The target was a phospholipase D-like domain-containing protein.

Target sequence: MSARRQFLQSAVDSRNSVRELLQIIFTAELLSPSRCLWIVSPWLRDVPVLDNTTGSFLSLCPEFPRTEVRLSLVLRELVRHGSQLIIATRPEAANRQVVDHLRGSLDDGDVVYHERAELHAKGIVGDGYSLSGSMNLTFNGVDRLTEMLDFQTERGAVEQLRLSFRREYGGRI

Starting nanobody (VHH), numbered sequentially rather than by an antibody scheme: QVQLQESGGGLVQPGGSLRLSCAASGSPVSDYSMGWYRQPPGKQREWVATILMDGTTAYADSVKGRFAISRDNAKNTVYLQMNDLKPEDTAVYYCNAMNPDEESWGQGTQVTVSS

Backbone model:
Amino acid sequence: MSARRQFLQSAVDSRNSVRELLQIIFTAELLSPSRCLWIVSPWLRDVPVLDNTTGSFLSLCPEFPRTEVRLSLVLRELVRHGSQLIIATRPEAANRQVVDHLRGSLDDGDVVYHERAELHAKGIVGDGYSLSGSMNLTFNGVDRLTEMLDFQTERGAVEQLRLSFRREYGGRI
Amino acid sequence: QVQLQESGGGLVQPGGSLRLSCAASGSPVSDYSMGWYRQPPGKQREWVATILMDGTTAYADSVKGRFAISRDNAKNTVYLQMNDLKPEDTAVYYCNAMNPDEESWGQGTQVTVSS
Repeated sequence: MSARRQFLQSAVDSRNSVRELLQIIFTAELLSPSRCLWIVSPWLRDVPVLDNTTGSFLSLCPEFPRTEVRLSLVLRELVRHGSQLIIATRPEAANRQVVDHLRGSLDDGDVVYHERAELHAKGIVGDGYSLSGSMNLTFNGVDRLTEMLDFQTERGAVEQLRLSFRREYGGRI
Repeated sequence: QVQLQESGGGLVQPGGSLRLSCAASGSPVSDYSMGWYRQPPGKQREWVATILMDGTTAYADSVKGRFAISRDNAKNTVYLQMNDLKPEDTAVYYCNAMNPDEESWGQGTQVTVSS
């Protein structure tokens, strides 16, 4: 069982915080980036997702600062290592600001951004996992408990959401 | 918590106009992305229009050019001006308020377009 898979399985039935769940997810992604990563959130902020204040992630990402590492830096690193990133938000300036910051030095076509004025869907889907539920990727959203979220590693459940997101937002197989 | 009350629905002939109102209480409408949705008879609820916090508006293709969403912050009310109404616009219309922390719906107001 790969280290990536072990990290993902540790999140199954987690009842801690959304922040801890996101750290597990993004640790797994940094170990082995997904071919396509969907991030669907009506509101999106550049929230901290990894605690590197003690240097815990330097073996994975030597150039990460010794601080709480923000979502945009993690996502940029994943794209640089071959992930296609699909993002969907509502068309608000603060959302676009996060996406523009993320795109900074990345090549065209590796980050696909959709705006939907009616967006209610919330989720993260990567290789072998899905996260859905009633949480936005915002500073308040990541401090909530995981009990209102559905984190899945079962192939059938993951594939169902992955196909739904791919149909709606596009993405690589 | 924001509470929403729709009004202004009714029976109208094809080609007619109606103005729906969504009065909010408990919080300012300017703190929310405000929207109108509708549920036609026997169908699922569908999006009609949104006015974002910054005042930007967006519309479903089926209503573009006929409907206009607006916001009056002083009256704490969102409006949907519906012009050139068609029988397919017949539905219960719902007001929605959503921000990063919460979402609220009104009870709905019936619009019937019939000769």

All structures and changes in binding described here were predicted computationally, and none was measured.

## Variant 1: A58Y

Ala58, in the binder's CDR2, only grazed the target's Ala117. Computationally, the binder carrying A58Y bound more favorably than the starting design. Tyr58 packed against the target's Pro91 and Ala117, so the ring probably covered a nonpolar patch that a methyl group could hardly reach. This variant became the incumbent, the design on which further substitutions were made.

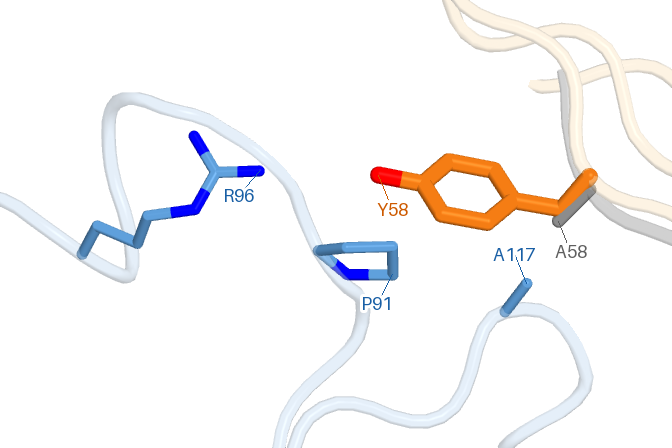
A58Y, with the old side chain in gray, the new one in orange, and the target's Pro91, Arg96 and Ala117 in blue. Here and below, any dashes link polar atoms that lie close in one sampled model; the discussion ignores those that don't recur across predictions.

## Variant 2: M53P and P100E

Met53 in CDR2 brushed the target's Glu92, while Pro100 in CDR3 rested on the target's Trp43 and hydrogen-bonded through its backbone to Asn136. With M53P and P100E, predicted binding was about as strong as in the incumbent, which was retained.

Pro53 still only brushed Glu92. Glu100 kept proline's contacts and added packing on the target's Thr138 and a salt bridge with its Arg45, and the binder's Thr50 settled against Ala117. The cost of stripping water from glutamate may have offset these gains, or the two substitutions may have canceled out.

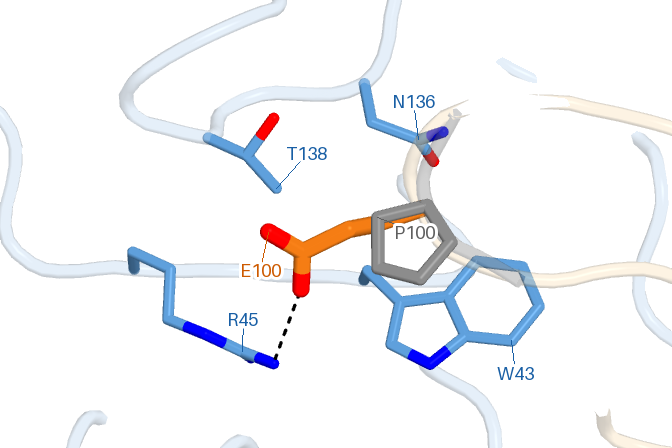
P100E beside the target's Trp43, Arg45, Asn136 and Thr138.

## Variant 3: P100L

P100L put leucine in place of the binder proline that touched the target's Trp43 and Asn136. Summed up briefly, the prediction was far worse. The variant could not be placed reliably on the target, so there were no new contacts to interpret. Proline restricts the backbone, and one possibility is that leucine gave up that restraint on CDR3 without offering anything in return.

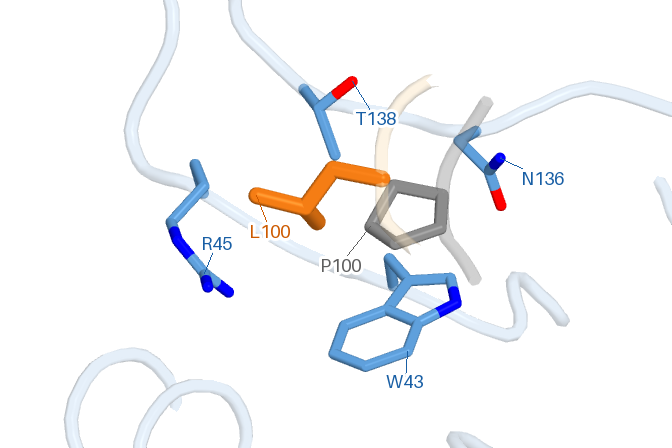
P100L with the target's Trp43, Arg45, Asn136 and Thr138.

## Variant 4: N96V

Asn96, at the base of CDR3, made only glancing contact with the target's His120. Once N96V was made, the modeled interaction was preserved at about the incumbent's level, and the substitution was not kept.

Val96 had no steady partner on the target. The binder's Asn99 gained a backbone hydrogen bond to Trp43, but its Thr50 lost a hydrogen bond to the Ala117 backbone and its Met98 left the target's Pro42 and Trp43. Position 96 seemed to influence other residues more than it engaged the target itself.

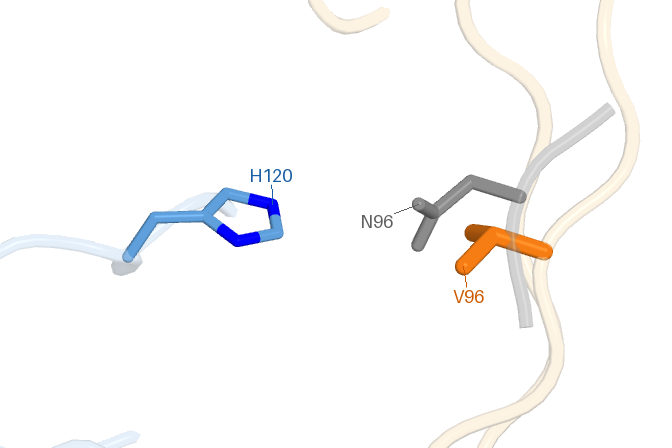
N96V near the target's His120.

## Variant 5: P100N

P100N placed a small polar side chain where the binder's Pro100 met the target's Trp43 and Asn136. Predicted binding worsened. Asn100 packed on Trp43 and Thr138 but lacked the backbone hydrogen bond to Asn136. New contacts from the binder's Met53 and Asn99 to Trp43, and from its Met98 to Arg90, evidently did not compensate. Losing that bond, or proline's rigidity, was the likely cost.

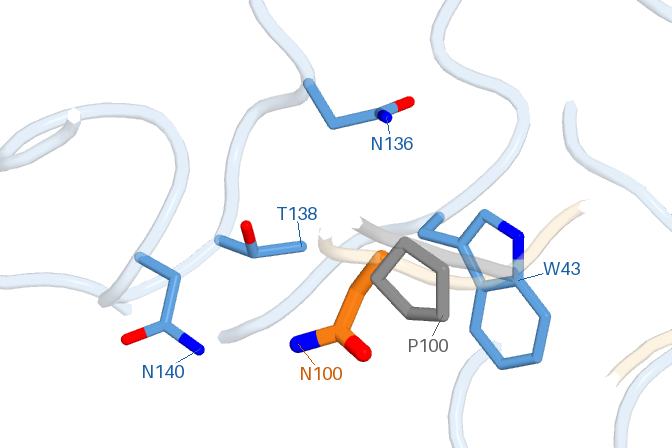
P100N among the target's Trp43, Asn136, Thr138 and Asn140.

## Variant 6: S33Q and N99F

Ser33 in CDR1 hydrogen-bonded to the target's Arg90, and Asn99 in CDR3 lightly touched the target's Trp43. Computationally, the binder carrying S33Q and N99F bound much less favorably than the incumbent. No dependable arrangement of the complex emerged. Both substitutions added bulk and may have crowded the interface, but their effects could not be separated.

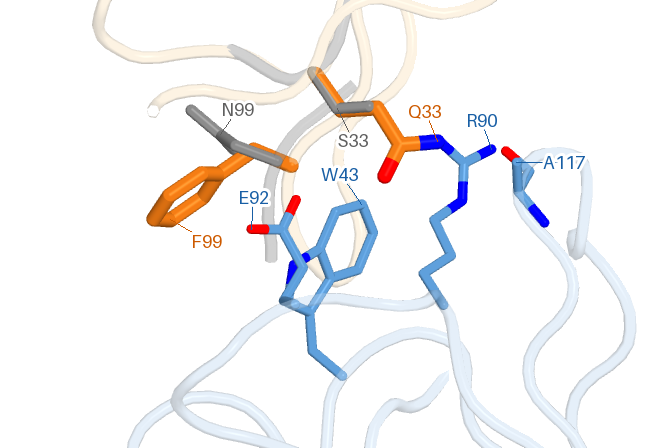
S33Q and N99F laid onto the earlier design's pose, with the target's Trp43, Arg90, Glu92 and Ala117.

## Variant 7: M98E

Met98 in CDR3 lay against the target's Pro42, Trp43 and His120. In the M98E variant, the predicted association was weaker than in the incumbent.

The new contacts looked attractive and did not explain this result. Glu98 packed on Trp43 and Arg90, formed a salt bridge with Arg90 and hydrogen-bonded to His120, while the binder's Met53, Asn99 and Asp101 also gained contacts. A partly buried carboxylate may have cost more in lost hydration than its new partners repaid.

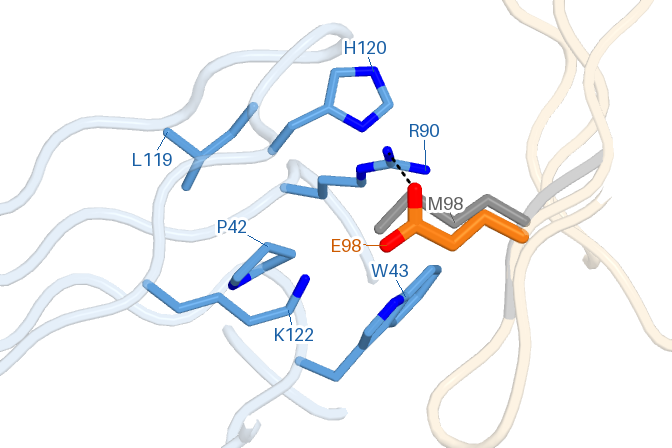
M98E with target residues including Pro42, Trp43, Arg90 and His120.

## Variant 8: Y58F

Y58F removed the hydroxyl from the binder's Tyr58, which lay on the target's Pro91 and Ala117. In a word, the predicted effect was neutral, and tyrosine stayed. Phe58 packed against the same two residues, suggesting that the benefit at this position came from the ring and owed little to the hydroxyl.

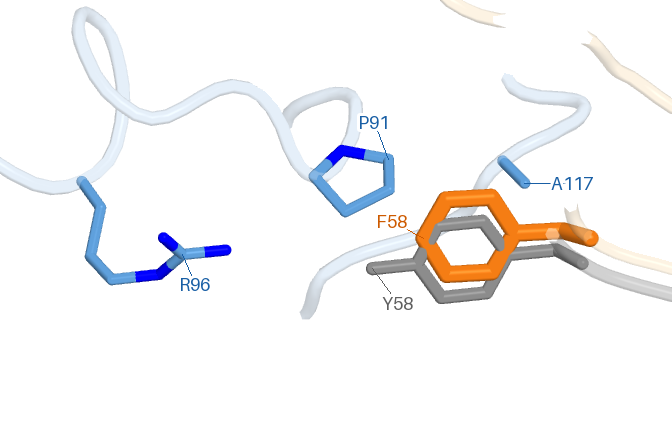
Y58F beside the target's Pro91, Arg96 and Ala117.

## Variant 9: P100R

P100R introduced a positive charge where the binder's proline contacted the target's Trp43 and Asn136. Predicted binding worsened sharply. Arg100 kept the backbone hydrogen bond and packed on Trp43 and Thr138, but its charge came close to the target's Arg45. Repulsion probably added to the cost of losing proline, consistent with the tolerance of glutamate here alongside M53P.

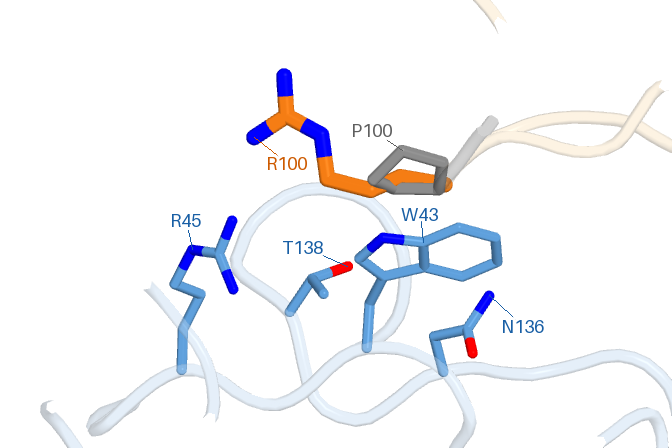
P100R with the target's Trp43, Arg45, Asn136 and Thr138.

## Variant 10: M98S and E103D

Two CDR3 side chains were shortened: Met98, which lay on the target's Pro42, Trp43 and His120, and Glu103, which hydrogen-bonded to His120. Once M98S and E103D were made, the modeled interaction was strengthened, and both joined A58Y in the incumbent.

Ser98 hydrogen-bonded to Trp43, whereas Asp103 only grazed the target's Lys122. Elsewhere in the binder, Thr50 packed on Ala117, Met53 gained packing on Trp43 and a backbone hydrogen bond to Glu92, and Pro100 lost its bond to Asn136. A less bulky CDR3 may have let CDR2 sit closer, though neither substitution could be credited alone.

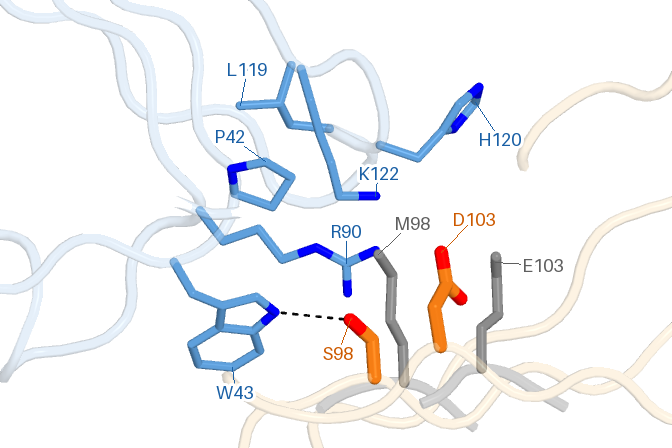
M98S and E103D with target residues including Pro42, Trp43, His120 and Lys122.

## Variant 11: M53I

The binder's Met53 now packed against the target's Trp43 and Glu92 and bonded to Glu92 through its backbone. Computationally, the binder carrying M53I bound comparably to the incumbent, so methionine remained. Ile53 reproduced all these contacts. The position appeared tolerant, perhaps because either nonpolar side chain could supply the packing while the main chain supplied the hydrogen bond.

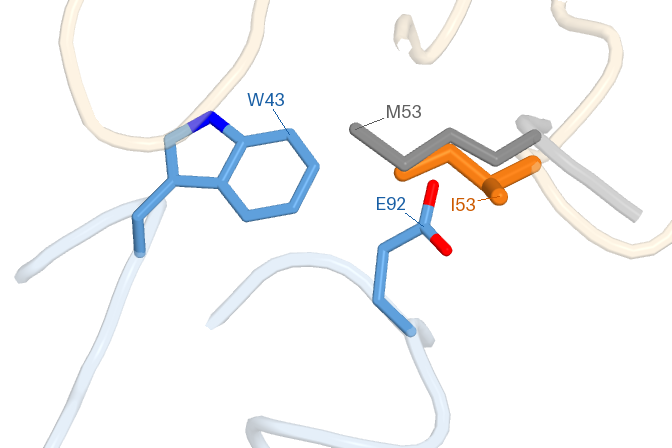
M53I beside the target's Trp43 and Glu92.

## Variant 12: T50V

Thr50 in CDR2 rested on the target's Ala117 and hydrogen-bonded to its backbone. In the T50V variant, predicted binding was weaker than in the incumbent. Val50 kept the packing without the hydrogen bond, and the binder's Met53 lost its hold on Glu92. Valine has nearly the shape of threonine, with a methyl replacing the hydroxyl, so this comparison pointed to the hydroxyl as the useful feature.

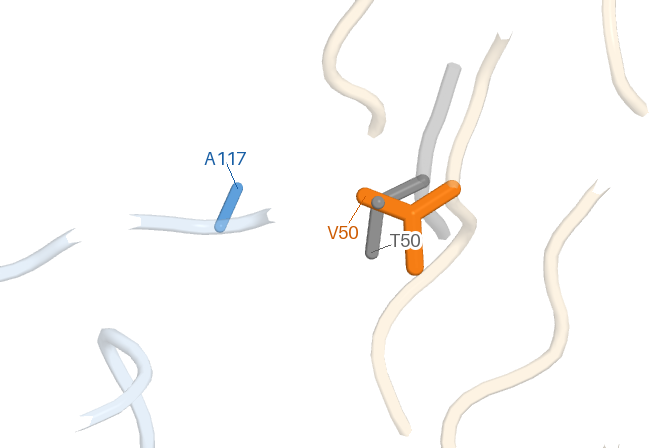
T50V next to the target's Ala117.

## Variant 13: N99I

N99I replaced the CDR3 asparagine whose backbone now hydrogen-bonded to the target's Trp43. The predicted outcome, in short, was much worse. No trustworthy binding geometry was found, leaving the cause uncertain. Asparagine readily adopts backbone conformations that most residues disfavor, so isoleucine may have distorted the loop. The earlier variant containing N99F fitted this idea without isolating it.

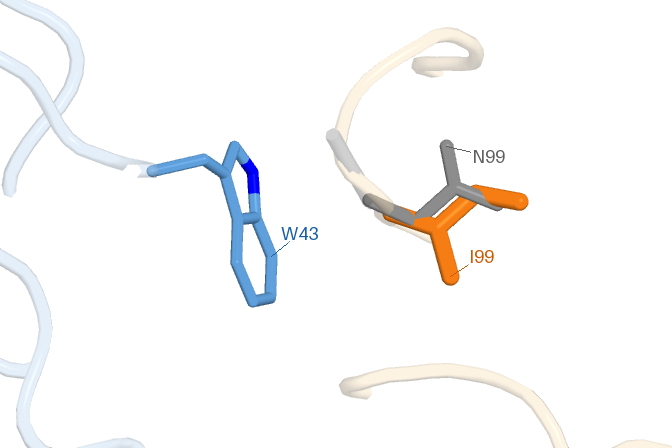
N99I near the target's Trp43.

## Variant 14: S33R and L52M

The binder's Ser33 touched the target's Trp43 and hydrogen-bonded to Arg90, while Leu52 in CDR2 lay against the target's Pro91 and Glu92. Once S33R and L52M were made, the modeled interaction was severely undermined.

Arg33 packed on Trp43 and Arg90 and bonded to the Ala117 backbone, but brought its positive charge close to that of Arg90. Met52 retained only Pro91. The binder's Thr50 lost its Ala117 contacts and Met53 its bond to Glu92, although Ser98 gained a bond to Arg90. Repulsion and crowding by Arg33 were plausible causes, but a contribution from L52M could not be excluded.

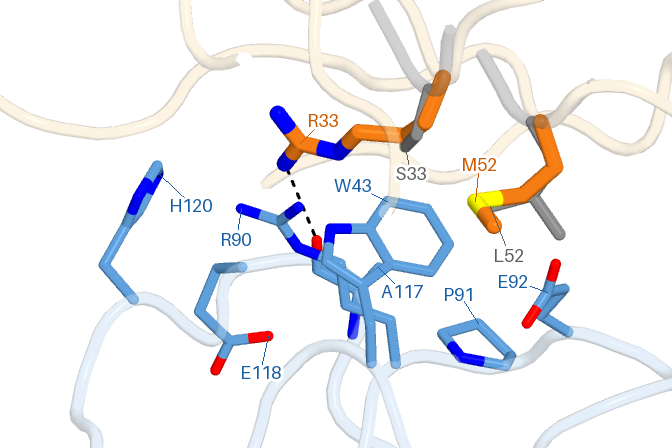
S33R and L52M with target residues including Trp43, Arg90, Pro91, Glu92 and Ala117.

## Variant 15: S33D and P100V

This variant changed the binder's Ser33, which met the target's Trp43 and Arg90, together with Pro100, which now rested on Trp43 and Thr138. Predicted binding with S33D and P100V worsened.

Both new residues kept the packing. Asp33 formed a salt bridge with Arg90, and Val100 made a backbone hydrogen bond to Thr138. However, the binder shifted: its Tyr37 and Trp47 gained contacts with His120, its Thr50 traded Ala117 for Glu118, and its Leu52 left Pro91. The displacement of CDR2 may have outweighed the salt bridge, and either substitution could have caused it.

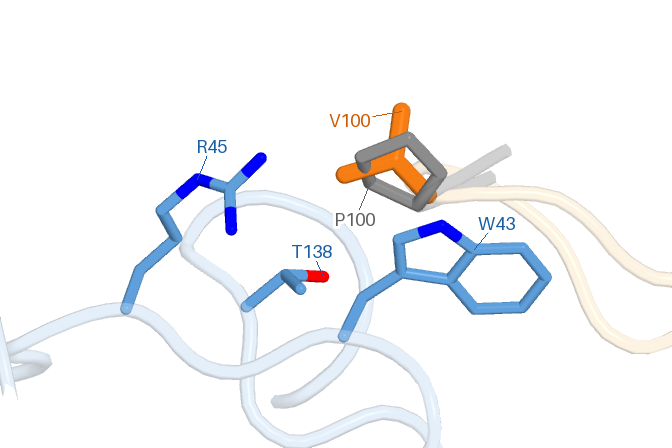
P100V beside the target's Trp43, Arg45 and Thr138.

## Variant 16: S33N

S33N changed only the CDR1 serine that contacted the target's Trp43 and Arg90. Computationally, this binder bound far less favorably than the incumbent. Its position on the target was too uncertain for contacts to be read. Every variant with a larger residue at position 33 had fared worse, whatever its charge, which suggested a site with room for little more than serine.

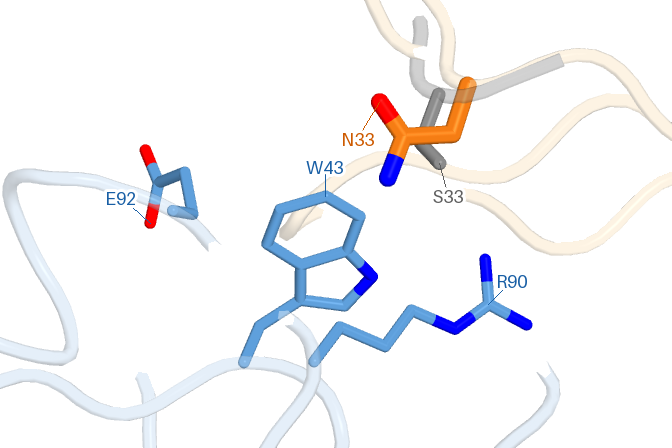
S33N with the target's Trp43, Arg90 and Glu92.

## Variant 17: T50L

T50L put a larger nonpolar residue where the binder's Thr50 touched and hydrogen-bonded to the target's Ala117. In this variant, the predicted association was far weaker than in the incumbent.

Leu50 kept only the packing. The binder's Ser33 switched its hydrogen bond from Arg90 to Glu92, Ser98 picked up Arg90, and Met53 came away from Glu92. Leucine lacked the hydroxyl, as valine had, and its extra bulk probably disturbed the neighboring contacts further.

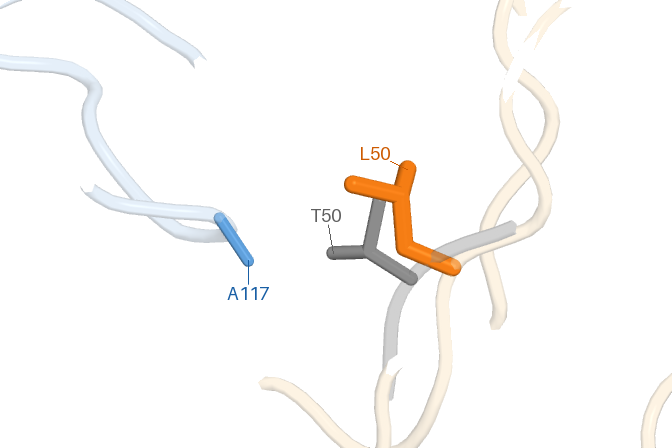
T50L next to the target's Ala117.

## Variant 18: L52G

L52G removed the CDR2 side chain that lay on the target's Pro91 and Glu92. In a word, the prediction was better, and this variant became the incumbent. Gly52 scarcely reached Glu92, so its contacts did not explain the gain. Removing leucine may have relieved crowding, or glycine's flexibility may have helped the loop settle.

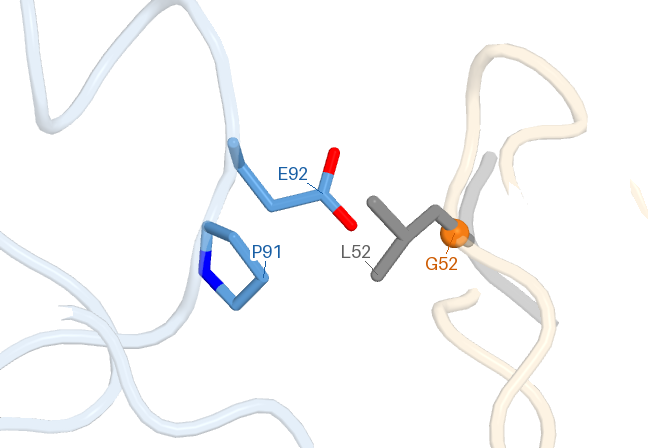
L52G beside the target's Pro91 and Glu92.

## The final design and what the predictions favored

The best design overall carried A58Y, M98S, E103D and L52G. It was predicted to bind far better than the starting nanobody, and its interface was modeled with confidence.

Final sequence: QVQLQESGGGLVQPGGSLRLSCAASGSPVSDYSMGWYRQPPGKQREWVATIGMDGTTYYADSVKGRFAISRDNAKNTVYLQMNDLKPEDTAVYYCNASNPDEDSWGQGTQVTVSS

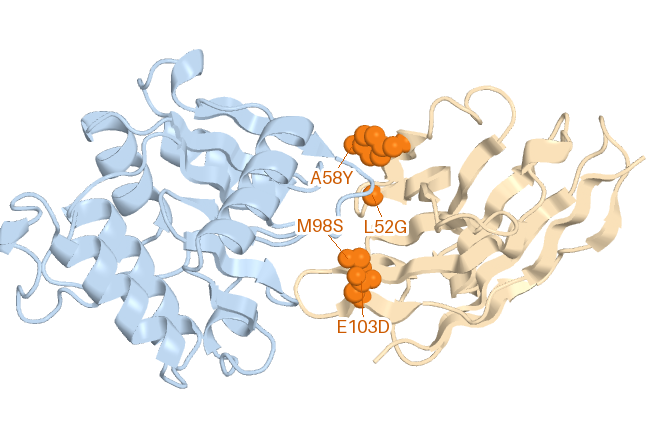
The whole final complex, with the target in pale blue, the binder in pale orange, and side chains that differ from the start as orange spheres.

On this mostly loop-built site, the predictions favored small hydroxyl-bearing residues at the center of the binder's interface. Ser33 packed on the target's Trp43 and bonded to Arg90, Thr50 bonded to the Ala117 backbone, and Ser98 bonded to Trp43. Ser98 was tested only together with Asp103, which reached the target's His120 in the final model. CDR2 did best with an aromatic ring at position 58 over Pro91 and Ala117 and with glycine at 52, while position 53 accepted methionine or isoleucine against Trp43 and Glu92.

In CDR3, the predictions favored keeping Asn99, with its backbone bond to Trp43, and Pro100, which finally lay on Trp43 and Thr138 and again bonded to Asn136. The binder's Asp101 engaged the target's Asn140, and its framework also contributed, with Tyr37 and Trp105 on His120 and Trp47 on Ala117 and Glu118. These four binder positions were never varied, so their preferences remained unknown.

The predictions disfavored enlarging Ser33, replacing Thr50 with a nonpolar residue, putting glutamate at 98 or a bulky hydrophobic residue at 99, and most replacements of Pro100. Variants that placed a positive charge beside the target's Arg45 or Arg90 fared very poorly, yet none that added a salt bridge to either arginine improved predicted binding. Fit and loop shape appeared to matter more to this target than added charge pairs.